The starting design is a 91-residue helical minibinder that lays its third and fourth helices against PurQ, a subunit of bacterial phosphoribosylformylglycinamidine synthase. All structures and binding effects here are computed predictions, not experimental findings.

Target: MKFGVVVFPGSNCDRDMVDALTGLGYQVDTIWHKDSSLAGFSPEEDCIVLPGGFSFGDYLRCGSIARFSPVMIAITEFARQGGRVLGICNGFQILCESGLLPGVLLQNTNVKFICKNAWIKSERSGVVYKIPIAHGEGQYYIDTDGLEELRRDGQVLYRYCNEAGEVRPEFAPNGSLDGIAGICNKEGNVVGMMPHPERASSVFLKNEDGVGILEELFELVAKP

Starting binder: SSPKERVIELLYQLQEEIRKEKTDFQRAIDLLLQMKQIVKENGGFSDDVKLNIVESIDLAKQGKMETDEGVIQQIKKEILDQIEQMLDDLQ

Modelled complex:
């Protein structure tokens, strides 16, 4: 499995993602956001990553219009062919705005930029991870019918929780609906999440739970 | 003074700089790098404080390069939010 990490001007998490994936032994290439081709990436085996970490101004200049960029047109077709796509933080927001994932990300309920380690629970494994979040617009929202579909179709992958894995509204620092921290599309090949697993494994932070989440997302291929 | 007290002192200096009408973002970066070095060399700091320092450095670097005043004010608000979170943790 090879990873293509998209580079947007002003993104600060693309380097952390490249370092995290390279440190796990994966082949990683960078993709410029103006590239119109994903030549060299196989939808059957490879994954494209949309990192976050945009400042507000950089998001306005590049991220908010990313859905019209040549790279996003190519990524949409890659995903349609069953290719794996992962959006982190602003990357998750881009996936929602592009229609590759349902719902929207709203301003945090406290109207503050939140930067802390948060507990999240994997809905698939039950494992509880401690992972950095860093955002001002991290409140996931979808209407009632959409939420029922997400639950019915198994599209909720991660939810904010306490250290014991209990999910309650007070444990979602940003106010996300149903504590949702990460989702997939119905096909399961497009994933978006607000927490930063790539930042957790950085040299200064040295948090191994970031590795655990990345491996969980990608080990789906290794199951019999 | 203790490493914790030194970081708190630097946070107040950073807060004062960010609150200026015209912020010197290079000074903000320098203060944050001093905090990072103290935290790197000493135990007793939470993972959240470490994360706040890293994020604040990134924000200050972005503020240094930014020319749009509305965007600068948003960056300053985000840094002030980080300072509050760190002070709450340390005090």

On binder helix 3, Leu51 nestles among target residues including Pro132 and Leu205, and Glu55 forms a salt bridge with target Arg199. Helix 4 hydrogen-bonds to the target backbone at Val111, Phe113 and Cys115. Each mutant is compared with its parent, the best design up to that point.

The first mutant changes glutamate 78 to tyrosine on helix 4, where the glutamate rests against target Phe113. The predicted binding verdict is favorable, and this becomes the parent. Tyr78 keeps that contact and adds target Gly136; a ring probably suits the aromatic neighbor better than a carboxylate does.

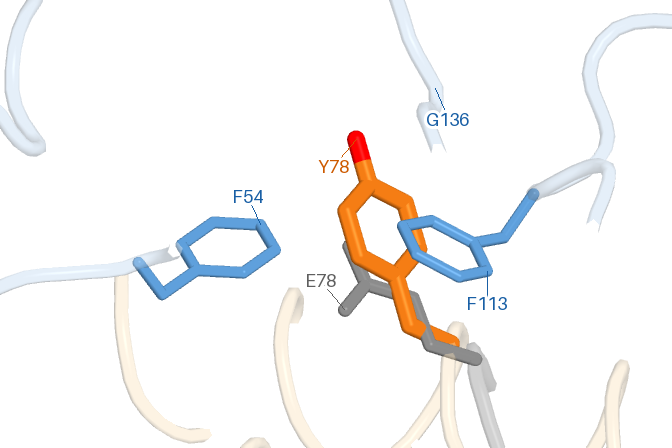
Glutamate 78 (gray) to tyrosine (orange), with target Phe54, Phe113 and Gly136 in blue. In every panel, a dashed line is a polar contact in that particular model; the text goes by what most predictions agree on, which may be fewer bonds.

Next come asparagine 52 to glutamine, aspartate 58 to asparagine and isoleucine 75 to alanine. On helix 3, Asn52 hydrogen-bonds to the target's Cys115 backbone and Asp58 engages target Asn12 and Arg199; Ile75 has no lasting contact. The model suggests higher affinity, and all three are kept. Gln52 retains the bond and adds packing against target Cys115, while Asn58 gives up a hydrogen bond and salt bridge. No single change can be credited.

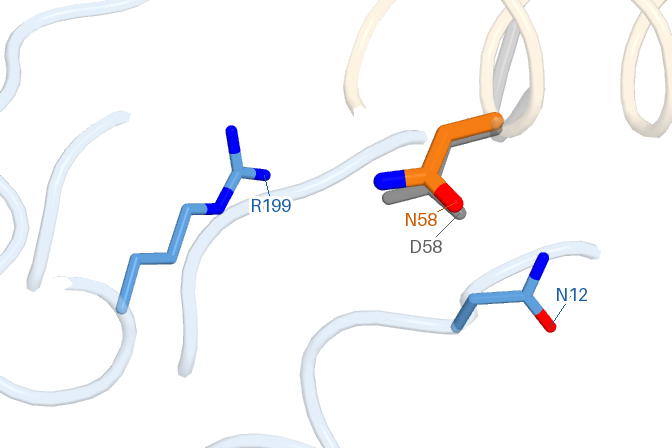
Aspartate 58 to asparagine, beside target Asn12 and Arg199.

On helix 4, glutamine 74 to valine is paired with glutamine 85 to leucine. Gln74 touches target Tyr59, and Gln85 hydrogen-bonds to the target backbone at Phe113 and Cys115. This mutant is expected to bind less tightly, so the parent stays. Neither replacement makes much contact, and leucine's inability to form those hydrogen bonds may contribute.

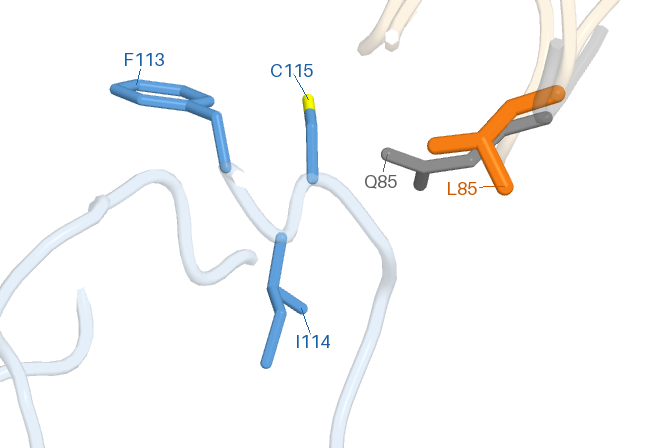
Glutamine 85 to leucine, beside target Phe113, Ile114 and Cys115.

Another mutant combines glutamate 55 to tryptophan with tyrosine 78 to glutamate. Glu55 pairs with target Arg199, while Tyr78 meets target Tyr59, Phe113 and Gly136. With both in place, modelled binding is far worse, and neither is kept. Trp55 reaches target His196 but cannot form the salt bridge, and Glu78 retains only target Phe113. Either loss could matter.

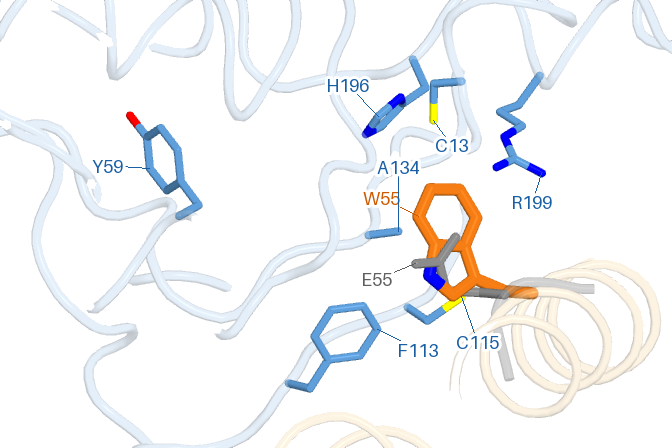
Glutamate 55 to tryptophan, among target Phe113, His196 and Arg199.

Glutamine 52 to histidine replaces a hydrogen-bond partner of the target's Cys115 backbone. The prediction is a probable impairment, and the parent stands. His52 still touches that residue without the bond, and binder Asp48 loses its hold on target Lys116 and Asn117. The stiffer ring may unsettle this end of helix 3.

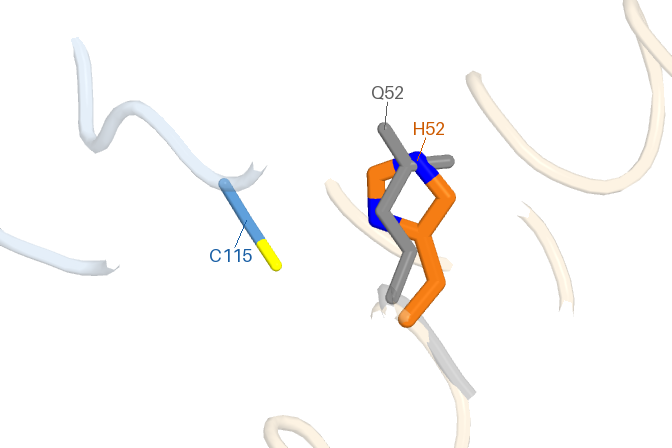
Glutamine 52 to histidine, beside target Cys115.

Glutamine 62 to isoleucine alters a helix 3 residue lying against target Phe54. It is predicted to reduce affinity and is dropped. Ile62 touches the same residue, so the contacts offer no clear explanation.

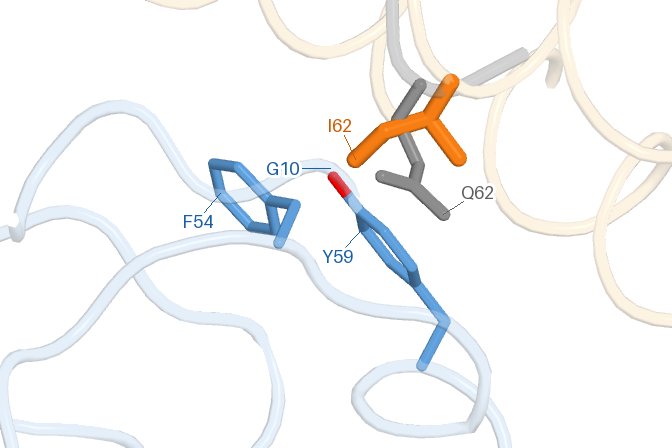
Glutamine 62 to isoleucine, near target Gly10, Phe54 and Tyr59.

Glutamate 55 to phenylalanine, glycine 70 to phenylalanine and tyrosine 78 to isoleucine come together. Glu55 and Tyr78 both lean on target Phe113, while Gly70 grazes target Leu60. The computed verdict is strongly unfavorable, and the parent remains. Phe55 preserves the packing but loses the salt bridge to target Arg199, Phe70 finds no stable partner, and Ile78 reaches only target Phe113. Lost charge pairing and reduced packing at 78 are both plausible causes.

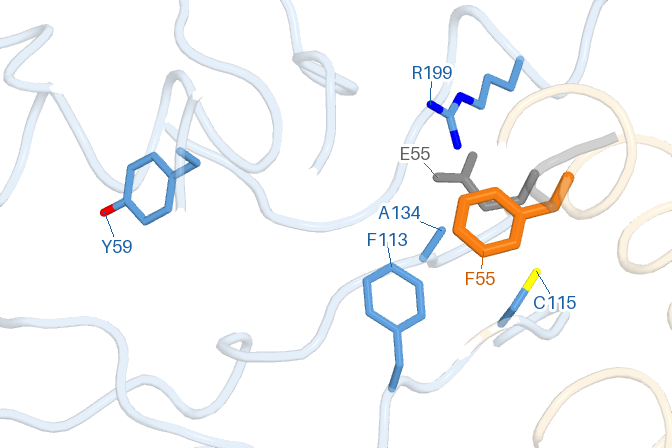
Glutamate 55 to phenylalanine, among target Phe113, Cys115, Ala134 and Arg199.

Glutamine 82 to phenylalanine changes a helix 4 residue that sits against target Phe113 and Cys115. The model suggests much lower affinity, so it is discarded. Phe82 has the same partners, but binder Glu55 loses target Phe113, Tyr78 loses target Gly136, and Asp81 loses its salt bridge to target Lys112. The large ring probably crowds its neighbors.

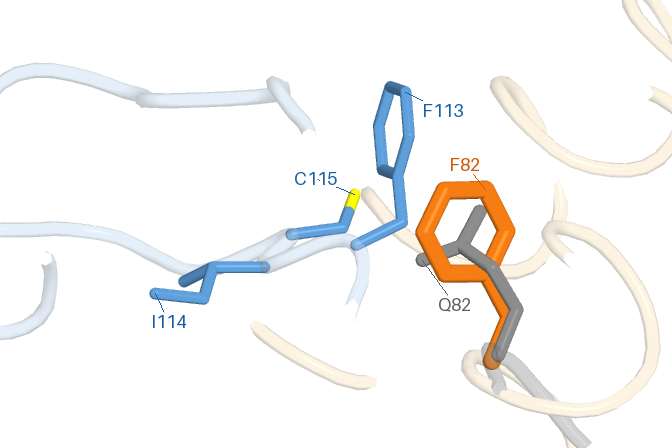
Glutamine 82 to phenylalanine, beside target Phe113, Ile114 and Cys115.

Glutamine 74 to tryptophan replaces a contact with target Tyr59. Taken alone, the change is expected to loosen binding, and it is not kept. Trp74 lies against target Ser55 and Phe56 instead, while binder Gln62 loses target Phe54. The bulk seems to rearrange contacts without improving the fit.

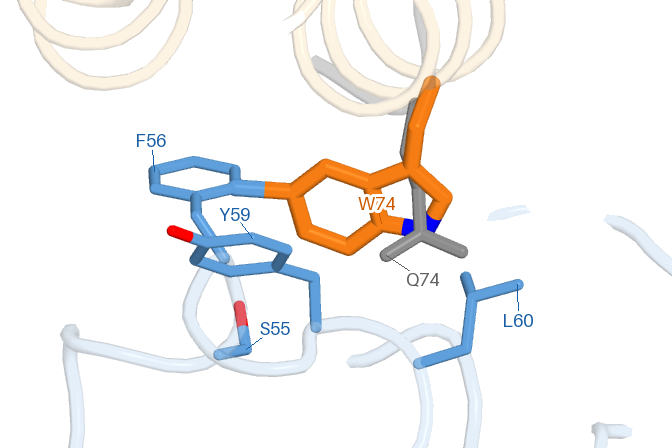
Glutamine 74 to tryptophan, near target Ser55, Phe56 and Tyr59.

Leucine 51 to lysine changes the helix 3 residue tucked against target Lys116, Pro132 and Leu205. With lysine in place, predicted binding is far worse, and leucine stays. Lys51 touches target Asn117 and Pro132, and binder Asp48, Val54 and Glu55 all shed contacts. This largely nonpolar site probably accommodates a charge poorly.

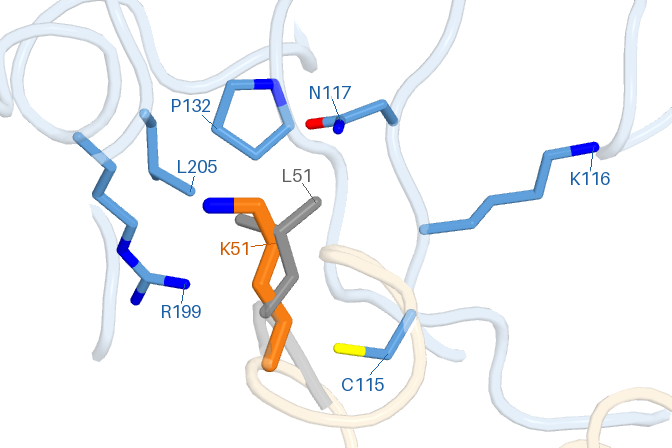
Leucine 51 to lysine, among target Lys116, Asn117, Pro132 and Leu205.

Lysine 61 to arginine accompanies glutamine 74 to alanine and tyrosine 78 to arginine. Lys61 has no regular target partner, whereas the other two share target Tyr59. The computed result is a probable impairment, and none is retained. Arg61 grazes target Asn12, Ala74 and Arg78 meet target Phe56, and Arg78 keeps target Phe113. Binder Asp81 loses its salt bridge, which may contribute, but the changes cannot be separated.

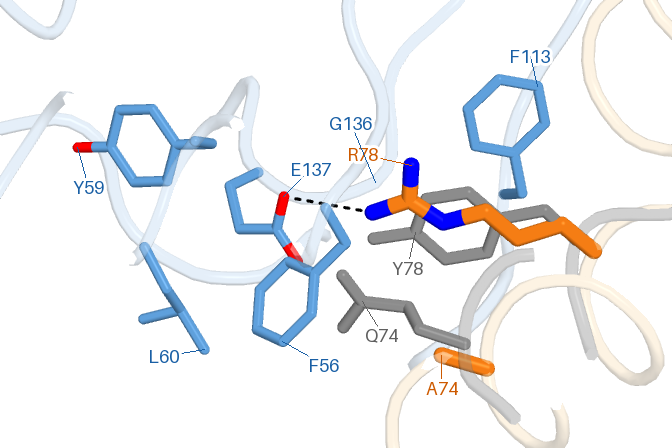
Tyrosine 78 to arginine and glutamine 74 to alanine, near target Phe56, Tyr59 and Phe113.

Lysine 40 to leucine, on helix 2, is paired with glycine 70 to asparagine. Lys40 makes no persistent contact, and Gly70 only brushes target Leu60. The pair is predicted to leave affinity about the same, so the parent stays. Leu40 reaches target Phe204, Asn70 has no steady partner, and binder Asp48 loses a hydrogen bond to target Asn117. Gain and loss may cancel.

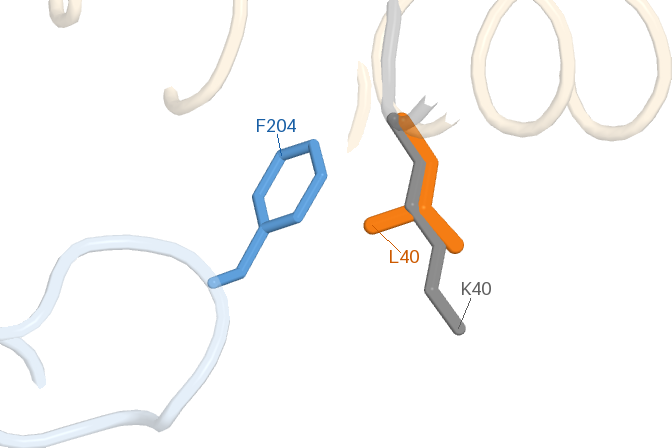
Lysine 40 to leucine, beside target Phe204.

Aspartate 48 to alanine shortens a helix 3 residue that touches target Lys116 and hydrogen-bonds to target Asn117. The predicted verdict is unfavorable, and aspartate is retained. Ala48 makes none of these contacts and nothing else shifts, which suggests that they help hold the helix to the target.

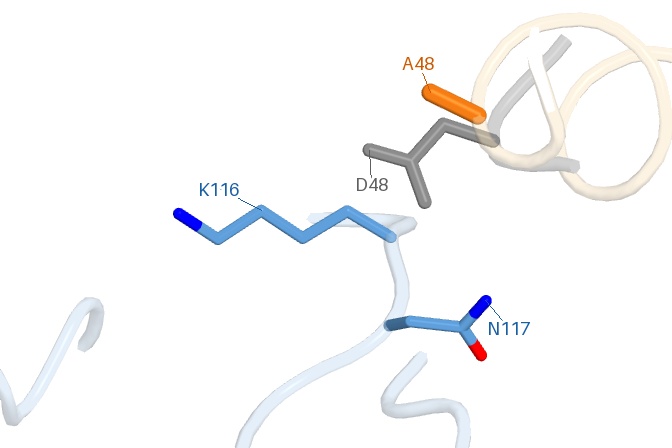
Aspartate 48 to alanine, beside target Lys116 and Asn117.

Aspartate 81 to phenylalanine replaces a helix 4 residue that pairs with target Lys112 and hydrogen-bonds to the target's Phe113 backbone. The model suggests much lower affinity, and the parent stands. Phe81 lies against both residues but makes neither polar interaction, and binder Lys77 loses its bond to target Val111. Packing apparently cannot substitute for the carboxylate.

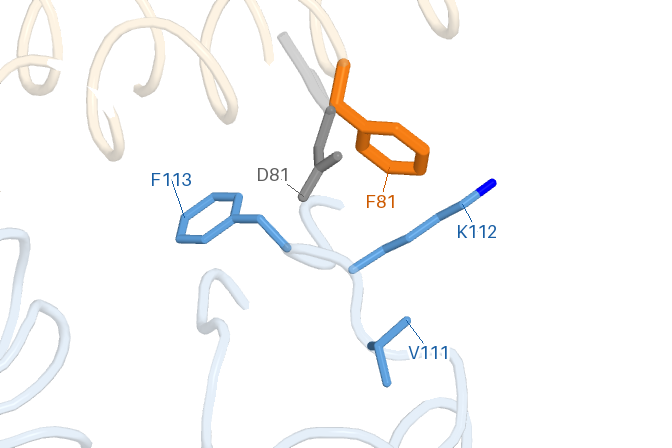
Aspartate 81 to phenylalanine, beside target Val111, Lys112 and Phe113.

Glutamine 82 to isoleucine revisits the position facing target Phe113 and Cys115. This mutant is expected to bind more tightly and becomes the parent. Ile82 has the same partners, so new contacts do not explain the gain. A compact nonpolar side chain probably suits this patch without the crowding inferred for phenylalanine.

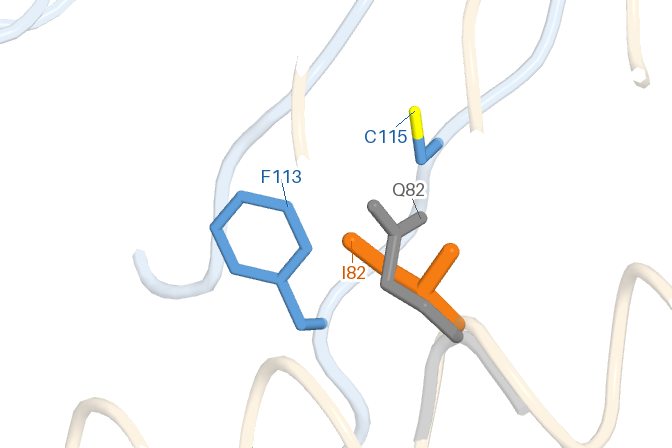
Glutamine 82 to isoleucine, beside target Phe113 and Cys115.

Glutamate 16 to aspartate, on helix 1, comes with alanine 75 to isoleucine, on helix 4. Neither old residue touches the target consistently. With both in place, modelled binding is about the same, and the parent is unchanged. The new residues also lack lasting contacts, which likely explains the result.

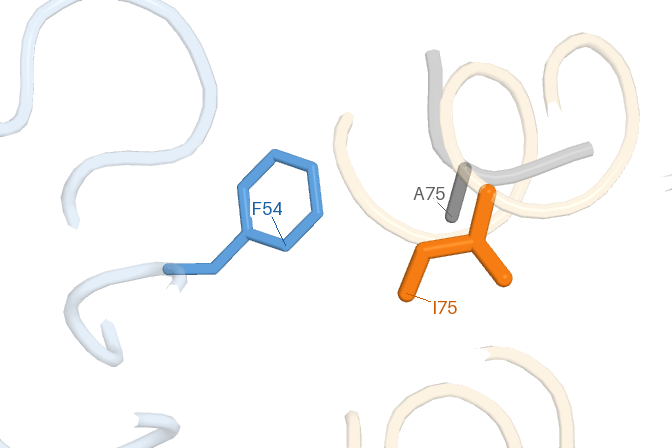
Alanine 75 to isoleucine, shown with target Phe54.

Lysine 36 to alanine, glutamine 52 to histidine and glutamine 62 to lysine are combined. Lys36 rests on target Phe204, Gln52 bonds to the target's Cys115 backbone, and Gln62 skims target Ser55. The prediction is a probable impairment, and all are dropped. Ala36 scarcely reaches its partner, His52 keeps the backbone bond this time, and Lys62 settles against target Ser55. Binder Glu55 also loses target Phe113, leaving the cause unresolved.

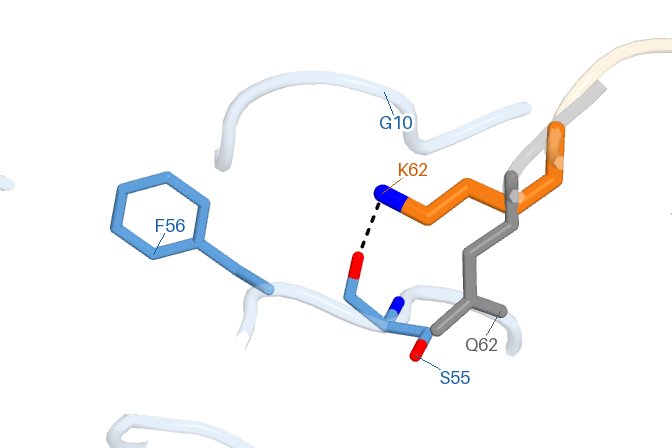
Glutamine 62 to lysine, near target Gly10, Ser55 and Phe56.

Glutamate 16 to aspartate is now paired with asparagine 58 to aspartate. Glu16 has no stable target contact, and Asn58 only brushes target Asn12 and Arg199. The pair is predicted to enhance affinity and is kept. Asp58, the starting residue, regains its hydrogen bond to target Asn12 and salt bridge to target Arg199, while Asp16 remains without a partner. The restored charge pair is a plausible reason, though neither change is tested alone.

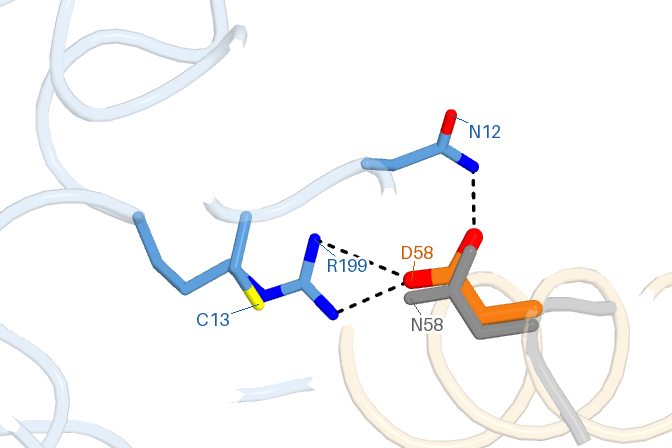
Asparagine 58 to aspartate, beside target Asn12, Cys13 and Arg199.

This last mutant is the best design overall, with a confidently modelled interface and far better predicted binding than the start. It differs from the start in carrying Asp16, Gln52, Ala75, Tyr78 and Ile82.

Final binder: SSPKERVIELLYQLQDEIRKEKTDFQRAIDLLLQMKQIVKENGGFSDDVKLQIVESIDLAKQGKMETDEGVIQQAKKYILDIIEQMLDDLQ

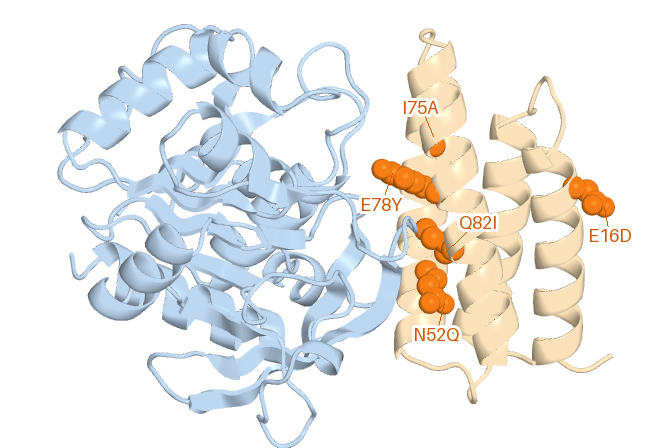
The final complex, with the target pale blue, the binder pale orange and side chains that differ from the start as orange spheres.

The predictions favor a binder with well-fitted nonpolar contacts surrounded by specific polar ones. Leu51 suits the site by target Pro132 and Leu205, while aromatic Tyr78 and compact Ile82 cover target Phe113. Acidic side chains are favored at binder positions 55 and 58, facing target Arg199, and at 81, facing target Lys112. Asp48, Gln52 and Gln85 supply hydrogen bonds to the target backbone. The evidence for positions 55, 58 and 85 comes only from combined changes.

The predictions disfavor lysine at binder position 51, histidine at 52, isoleucine at 62 and large rings at 74 or 82. They also weigh against trading a salt bridge or backbone hydrogen bond for hydrophobic bulk.